Fitting an antibody to a charged loop on a bacterial peptidase

How does an antibody grip a surface where opposite charges sit side by side? The site on this bacterial peptidase includes a loop with lysine, arginine and glutamate in a row, followed by nonpolar residues. Covering a charged group strips away its water, so a binder must offer polar partners in exchange while also fitting the greasy parts.

The target sequence is: MIVKIKHAGLRRFWETEQTKGLNPVWIEKFRRILFALDLAANPTDMDFPGFRLHALKRELAGFYAVDVSGNWRIIFRFEEGNTTDIDLIDYH

The starting antibody Fv, with its heavy and light variable domains, is: VH: QVQLQQSGSEMARPGASVKLPCKASGDTSKRLSIHWVKQRHGHGPEWIGNIIAYADFRNYAEKFKNKVTLTVDRSSRTVYMHLSRLTSEDSAVYYCTRMENKEMKDYWGQGTSLTVSS VL: DILMTQTPLSLPVSLGDQASISCRSSQNLLDSQGNNYLEWYLQRPGQSPKLLIYKASNRVSGVPDRFSGSGSGTDFTLKISRVEAEDLGIYYCFQYNQLPYTFGGGTKLEIK

The predicted pose of the binder on its target:
Amino acid sequence: MIVKIKHAGLRRFWETEQTKGLNPVWIEKFRRILFALDLAANPTDMDFPGFRLHALKRELAGFYAVDVSGNWRIIFRFEEGNTTDIDLIDYH
Amino acid sequence: QVQLQQSGSEMARPGASVKLPCKASGDTSKRLSIHWVKQRHGHGPEWIGNIIAYADFRNYAEKFKNKVTLTVDRSSRTVYMHLSRLTSEDSAVYYCTRMENKEMKDYWGQGTSLTVSS
Amino acid sequence: DILMTQTPLSLPVSLGDQASISCRSSQNLLDSQGNNYLEWYLQRPGQSPKLLIYKASNRVSGVPDRFSGSGSGTDFTLKISRVEAEDLGIYYCFQYNQLPYTFGGGTKLEIK
């Protein structure tokens, strides 16, 4: 279950379906990722084709990422079987 | 330029607790993330754990889980490592480091030398 | 936990020699994206560790090209083509593939 979304635009989209402030090309990708995050209980539950799930290292140790487009990723972590601290970042 | 400021030397008696600061200055990142490393004299370094202040999120190596607590004061950009129930095995140099992914630059404090003796 | 084993423990050299340091991990450090999460550090006497090599083979900016890292999976090597006095100290390998992160025991590069 999604517990916390730190990115304001993604939070608004998840809660209200409003897309203001989000890249319209990515909306369907965001919907698929957020739906998967709501159902995921552990990292392997996010291992879908095209997501390119991976663990983040060093300054983001303990977080996971899935690809949105280019260098853009949705990052998240697991806490007590839930997904939290969900954010959209430009990551190299 | 990022700088990590640590205290130079700390002394404590067995059974006491100590709080070691690591102040990040010149850091513009909102995701202040600090790793801690223990190095006993004549030994290799050991990774203790990390704190990601932005998420109030901490990881500890199992060996340190009941010895160490990491806290942060976001306003002063200072991370603290709390060590409890000190023994002579806790005598070591303790480094804080920012292991930055961008350009793969590490920033290391100069270390705090902790001596635990009666 | 991933155990990191370095050999040799001590490596006596003359200045200008080639040096070679081995590191072996108890688990595969290669991720699904083809990255080897292995770093090499140098710790000079009285100093904090300094990162030399990341992802097994990439030199950090400012590290001389006489340093080279190689290997994949569980077997890694650091080579120094011509040892200089500033290269003396203890070398550590470090895995950051999974938590907890772990260091090797070290290889002391010292003068014969």

All structures and binding outcomes here are computed predictions, and none has been measured in an experiment. Numbering runs sequentially along each chain, without a standard antibody scheme. Antibody residues are marked heavy or light, and all others belong to the target. Each variant is made from, and compared with, the working design, meaning the best one so far.

Q: Light Gln33, in CDR-L1, only grazes target Arg52 and His54. Does light Q33D strengthen predicted binding?

A: No, predicted binding stays about the same, and the replacement is not kept. The aspartate finds no lasting partner. Elsewhere, light Asp31 gains a salt bridge and light Asn97 a hydrogen bond to Lys57, while heavy Asn50 bonds to the Ala61 backbone, all without evident benefit.

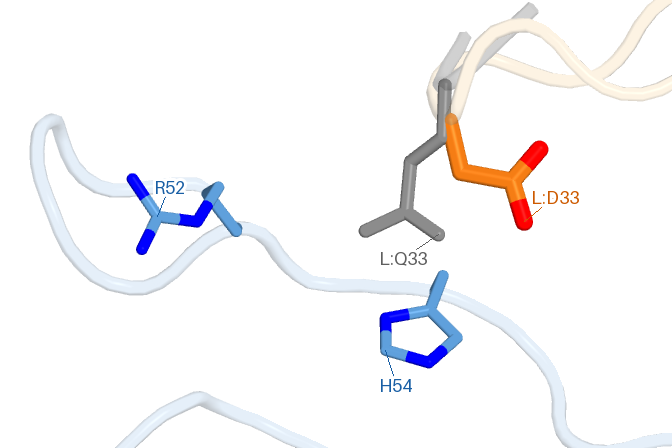
Light Q33D near target Arg52 and His54, with the old side chain gray, the new one orange and target residues blue. Each close-up shows one of several predicted models, with close polar atoms joined by dashes; a bond that most other predictions lack is treated as absent in the text.

Q: Light Leu99, in CDR-L3, rests against target Ala61. Is light L99G harmful or helpful to the complex?

A: Very harmful in the prediction, so leucine stays. The antibody can no longer be placed reliably on the target. Glycine removes the nonpolar side chain and frees the backbone, and either effect could unsettle this loop.

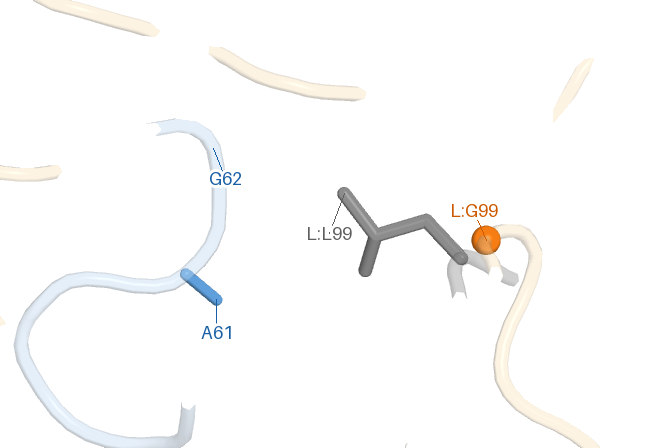
Light L99G with target Ala61 and Gly62.

Q: Heavy Tyr54, in CDR-H2, lies against target Lys6 and hydrogen-bonds to it through its own backbone. Does heavy Y54K improve complementarity at the interface?

A: No, modelled binding is essentially unchanged, and tyrosine stays. The new lysine hardly reaches Lys6. Heavy Asn50 gains a bond to the Ala61 backbone, while heavy Asn101 loses its bond to Tyr91. The tyrosine's contact seems to contribute little.

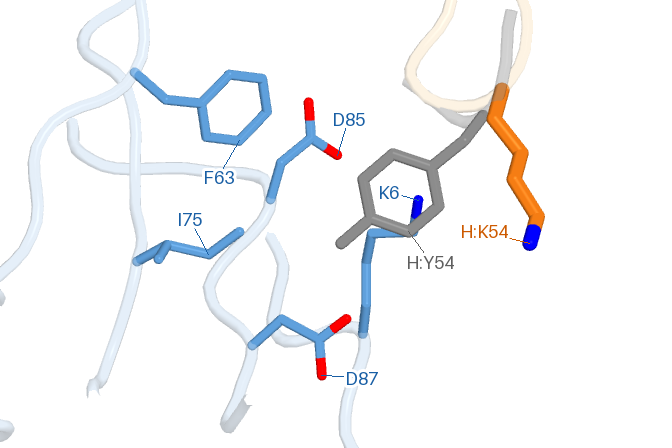
Heavy Y54K with target Lys6, Phe63, Ile75, Asp85 and Asp87.

Q: Does heavy Y54L, which puts leucine in place of that same tyrosine beside Lys6, strengthen predicted binding?

A: No, the prediction is again about level, and the working design stands. Leucine only brushes Lys6, while heavy Arg31 settles against Leu60 and heavy Asn50 bonds to the Ala61 backbone. With aromatic, charged and aliphatic residues faring alike, this position appears tolerant.

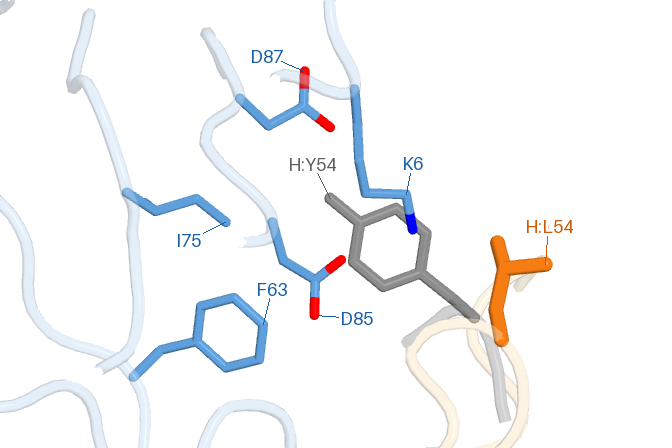
Heavy Y54L with target Lys6, Phe63, Ile75, Asp85 and Asp87.

Q: Light L99Q exchanges the leucine touching target Ala61 for a polar side chain of similar size. Is it harmful or helpful?

A: It is predicted to be very harmful and is dropped. As with glycine, no dependable arrangement of the complex emerges. Glutamine lacks glycine's backbone freedom, so the loss of leucine's nonpolar shape is the likelier common cause.

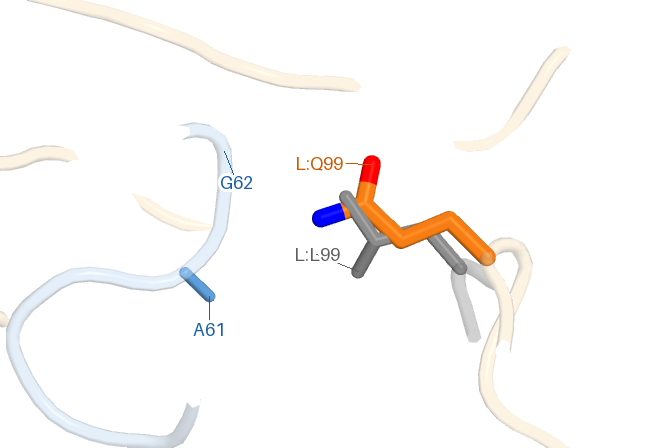
Light L99Q with target Ala61 and Gly62.

Q: Heavy Phe57, in CDR-H2, lies across target Gly62, Phe63 and Arg77. Does heavy F57S improve complementarity?

A: Yes, predicted binding improves, and this variant becomes the working design. Serine keeps only the Arg77 contact. Heavy Arg31 now meets Leu60, and heavy Asn50 takes over from heavy Asn59 in bonding to the Ala61 backbone. Those new contacts also appear in neutral variants, so they do not explain the gain. Perhaps the large ring crowds this spot.

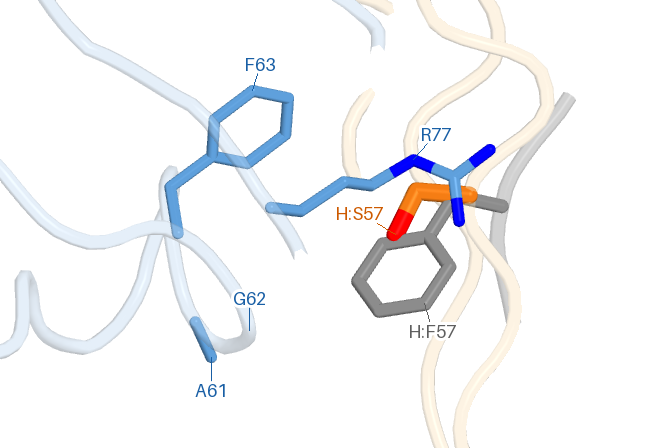
Heavy F57S with target Ala61, Gly62, Phe63 and Arg77.

Q: Heavy Lys105, in CDR-H3, makes only glancing contact with target Arg58. Is heavy K105H expected to strengthen binding?

A: No, computed binding gets weaker, and lysine stays. The histidine's backbone hydrogen-bonds to Arg58, so the contacts do not account for the loss. An indirect effect on CDR-H3 is possible.

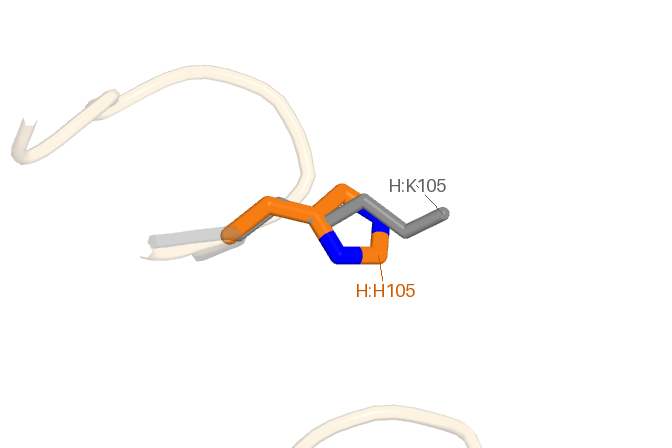
Heavy K105H, with no target residue near enough to be drawn.

Q: In the working design, heavy Arg31 of CDR-H1 forms a salt bridge with target Glu59 and leans on Leu60. Is heavy R31F harmful or helpful?

A: Helpful, by prediction, and it is carried forward. Phenylalanine gives up the salt bridge but stays against Leu60. Heavy Lys30 gains a salt bridge with Asp87, heavy Tyr54 reaches Phe63 and bonds to Asp87, and heavy Asn101 loses its backbone bond to Glu59. A ring probably covers leucine better than arginine does, though the neighboring shifts may also contribute.

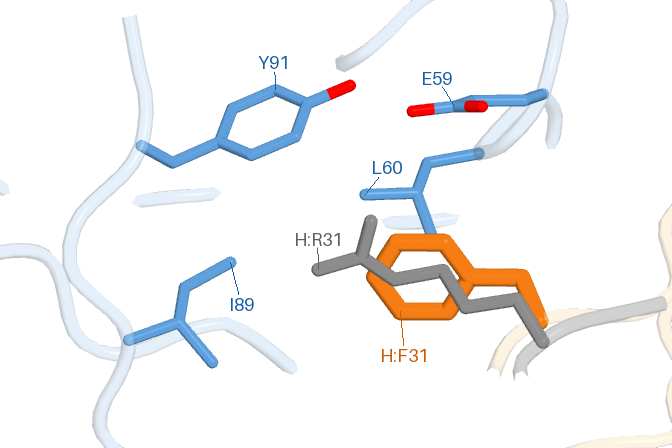
Heavy R31F with target Glu59, Leu60, Ile89 and Tyr91.

Q: Heavy Ala55, in CDR-H2, touches target Phe63 and Asp85, and its backbone bonds to Arg77. Does heavy A55Y improve complementarity?

A: Yes, modelled binding improves, and the replacement joins the working design. Tyrosine spreads over Lys6, Phe63, Ile75, Asp85 and Asp87, and hydrogen-bonds to Asp87. The backbone bond to Arg77 goes, as do the contacts just gained by heavy Lys30 and heavy Tyr54. A ring tipped with a hydroxyl plausibly suits this patch, where nonpolar residues lie beside carboxylates.

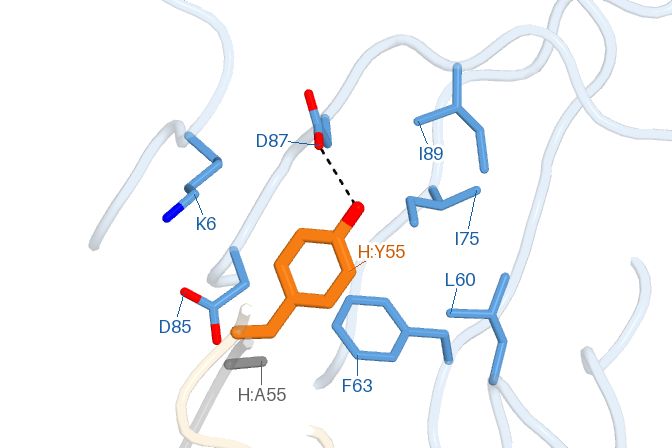
Heavy A55Y with target Lys6, Leu60, Phe63, Ile75, Asp85, Asp87 and Ile89.

Q: Light Leu99 still sits against target Ala61. Does light L99P strengthen predicted binding?

A: No, predicted binding weakens, and leucine is retained. Proline holds no consistent contact with the target. Although nonpolar, it curls back onto the backbone. Taken with glycine and glutamine, it suggests that this position needs both leucine's greasiness and its reach.

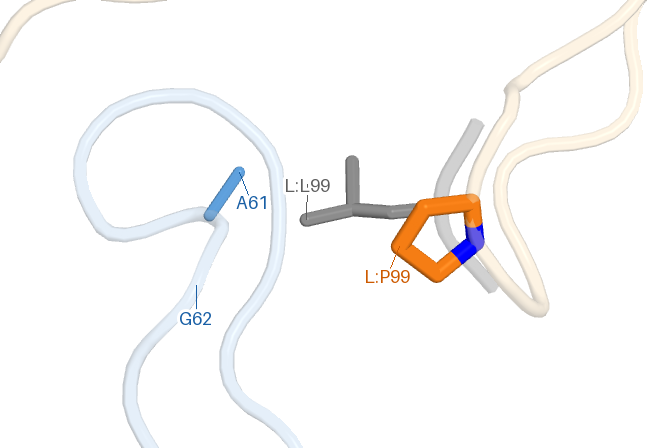
Light L99P with target Ala61 and Gly62.

Q: Heavy Met99, in CDR-H3, presses against target Arg58 and shares a backbone-to-backbone hydrogen bond with Glu59. Is heavy M99Y harmful or helpful?

A: Neither; the computed effect is roughly neutral, so methionine stays. Tyrosine keeps the Arg58 contact but loses the bond. Heavy Ser29 bonds to Glu59, heavy Asn59 bonds to the Ala61 backbone, and heavy Tyr55 reaches Leu60. Meanwhile heavy Ser57 leaves Arg77, heavy Glu100 loses its backbone bond to Arg58, and heavy Asn101 lifts off Glu59. The gains and losses may simply cancel.

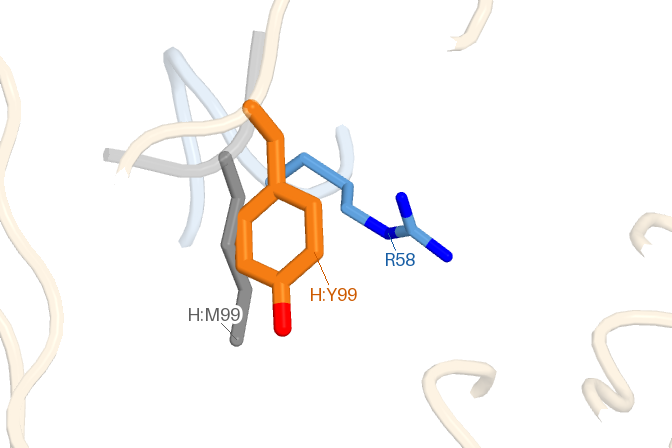
Heavy M99Y with target Arg58.

Q: Heavy Glu100, in CDR-H3, uses its backbone to hydrogen-bond to target Arg58. Does heavy E100D improve complementarity?

A: No, predicted binding is about unchanged, and the variant is set aside. The bond survives, while the shorter acid sits near the like charge of Glu59. A contact made through the backbone probably depends little on side-chain length.

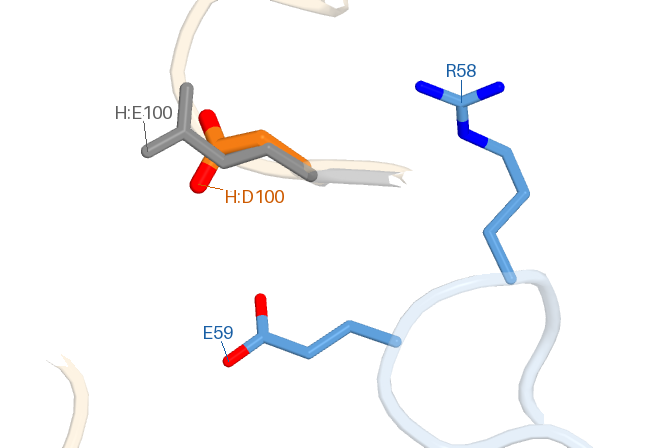
Heavy E100D with target Arg58 and Glu59.

Q: Light Gln33 now just skims target Arg52. Is light Q33R expected to strengthen binding?

A: No, modelled binding stays much the same, and glutamine remains. Arginine comes to rest against His54 with no clear benefit. Since neither charge makes much difference here, the position is probably peripheral.

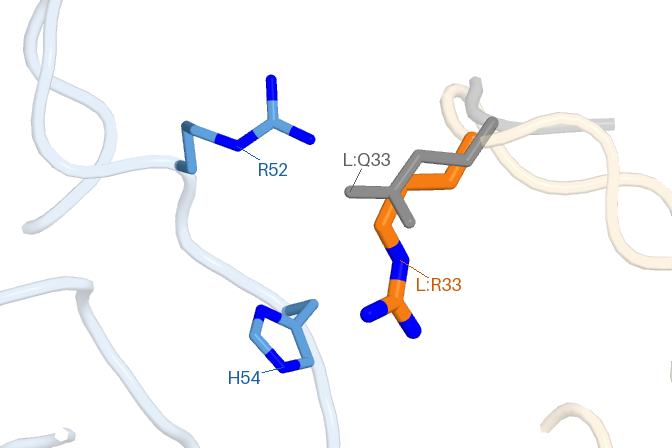
Light Q33R with target Arg52 and His54.

Q: Heavy Asn101, in CDR-H3, hydrogen-bonds to target Arg58, Tyr91 and the Lys57 backbone, and lies against Glu59 and Tyr91. Is heavy N101D harmful or helpful?

A: Neither, according to the prediction, and it is not adopted. Aspartate forms a salt bridge with Arg58 and keeps the Tyr91 contacts, while heavy Ser29 bonds to Glu59. However, the Lys57 bond is lost and the new charge lies close to Glu59. Attraction to one target residue may be offset by repulsion from its neighbor.

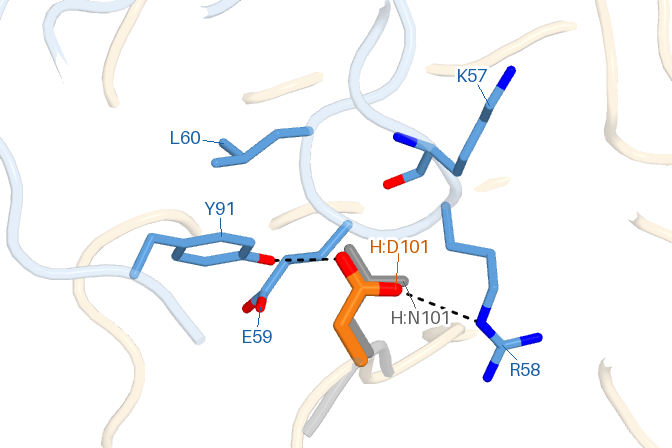
Heavy N101D with target Lys57, Arg58, Glu59, Leu60 and Tyr91.

Q: Heavy Ser57, in CDR-H2, touches target Arg77. Does heavy S57D improve complementarity?

A: No, computed binding worsens, so serine stays. Aspartate makes a salt bridge with Arg77 and fits against both it and Phe63, contacts that give no sign of a loss. Removing water from a carboxylate beside an aromatic ring may cost more than the bridge returns. Like phenylalanine, aspartate is also larger than serine.

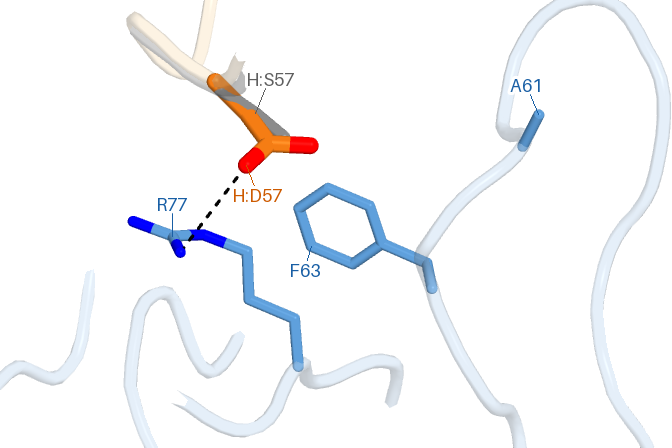
Heavy S57D with target Ala61, Phe63 and Arg77.

The best design overall carries heavy R31F/A55Y/F57S with an unchanged light chain. It is predicted to bind far better than the start, and its interface is modelled with confidence.

Its sequence is: VH: QVQLQQSGSEMARPGASVKLPCKASGDTSKFLSIHWVKQRHGHGPEWIGNIIAYYDSRNYAEKFKNKVTLTVDRSSRTVYMHLSRLTSEDSAVYYCTRMENKEMKDYWGQGTSLTVSS VL: DILMTQTPLSLPVSLGDQASISCRSSQNLLDSQGNNYLEWYLQRPGQSPKLLIYKASNRVSGVPDRFSGSGSGTDFTLKISRVEAEDLGIYYCFQYNQLPYTFGGGTKLEIK

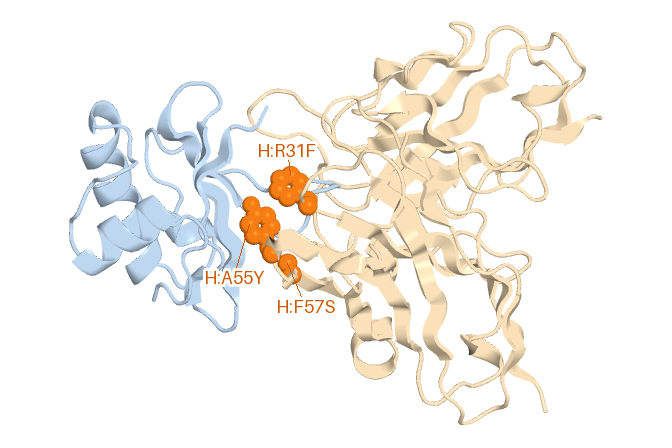
The whole final complex, with the target pale blue, the antibody pale orange and the side chains of heavy R31F/A55Y/F57S as orange spheres.

The predictions favor a binder that surrounds the target loop from Lys57 to Ala61. At its center, Arg58 pairs with the acids heavy Asp106 and light Glu39 and is enclosed by heavy His35, heavy Met99, heavy Met104 and light Tyr96. Polar side chains at heavy Ser33, heavy His35, heavy Asn50, heavy Asn101 and light Tyr101 hold the loop's backbone. Most of these positions are never varied, so their importance is inferred from the modelled structure.

Around that core, the predictions favor phenylalanine at heavy 31 against Leu60, tyrosine at heavy 55 across Phe63, Ile75 and Asp87, a small neutral serine at heavy 57, and leucine at light 99 against Ala61. Light 33, heavy 54 and heavy 99 to 101 accept the replacements tried without gaining from them. The predictions disfavor glycine, glutamine or proline at light 99, histidine at heavy 105, and a bulky ring or an acid at heavy 57. Despite this site's many charges, they reward a better fit of size and nonpolar surface more than an added salt bridge.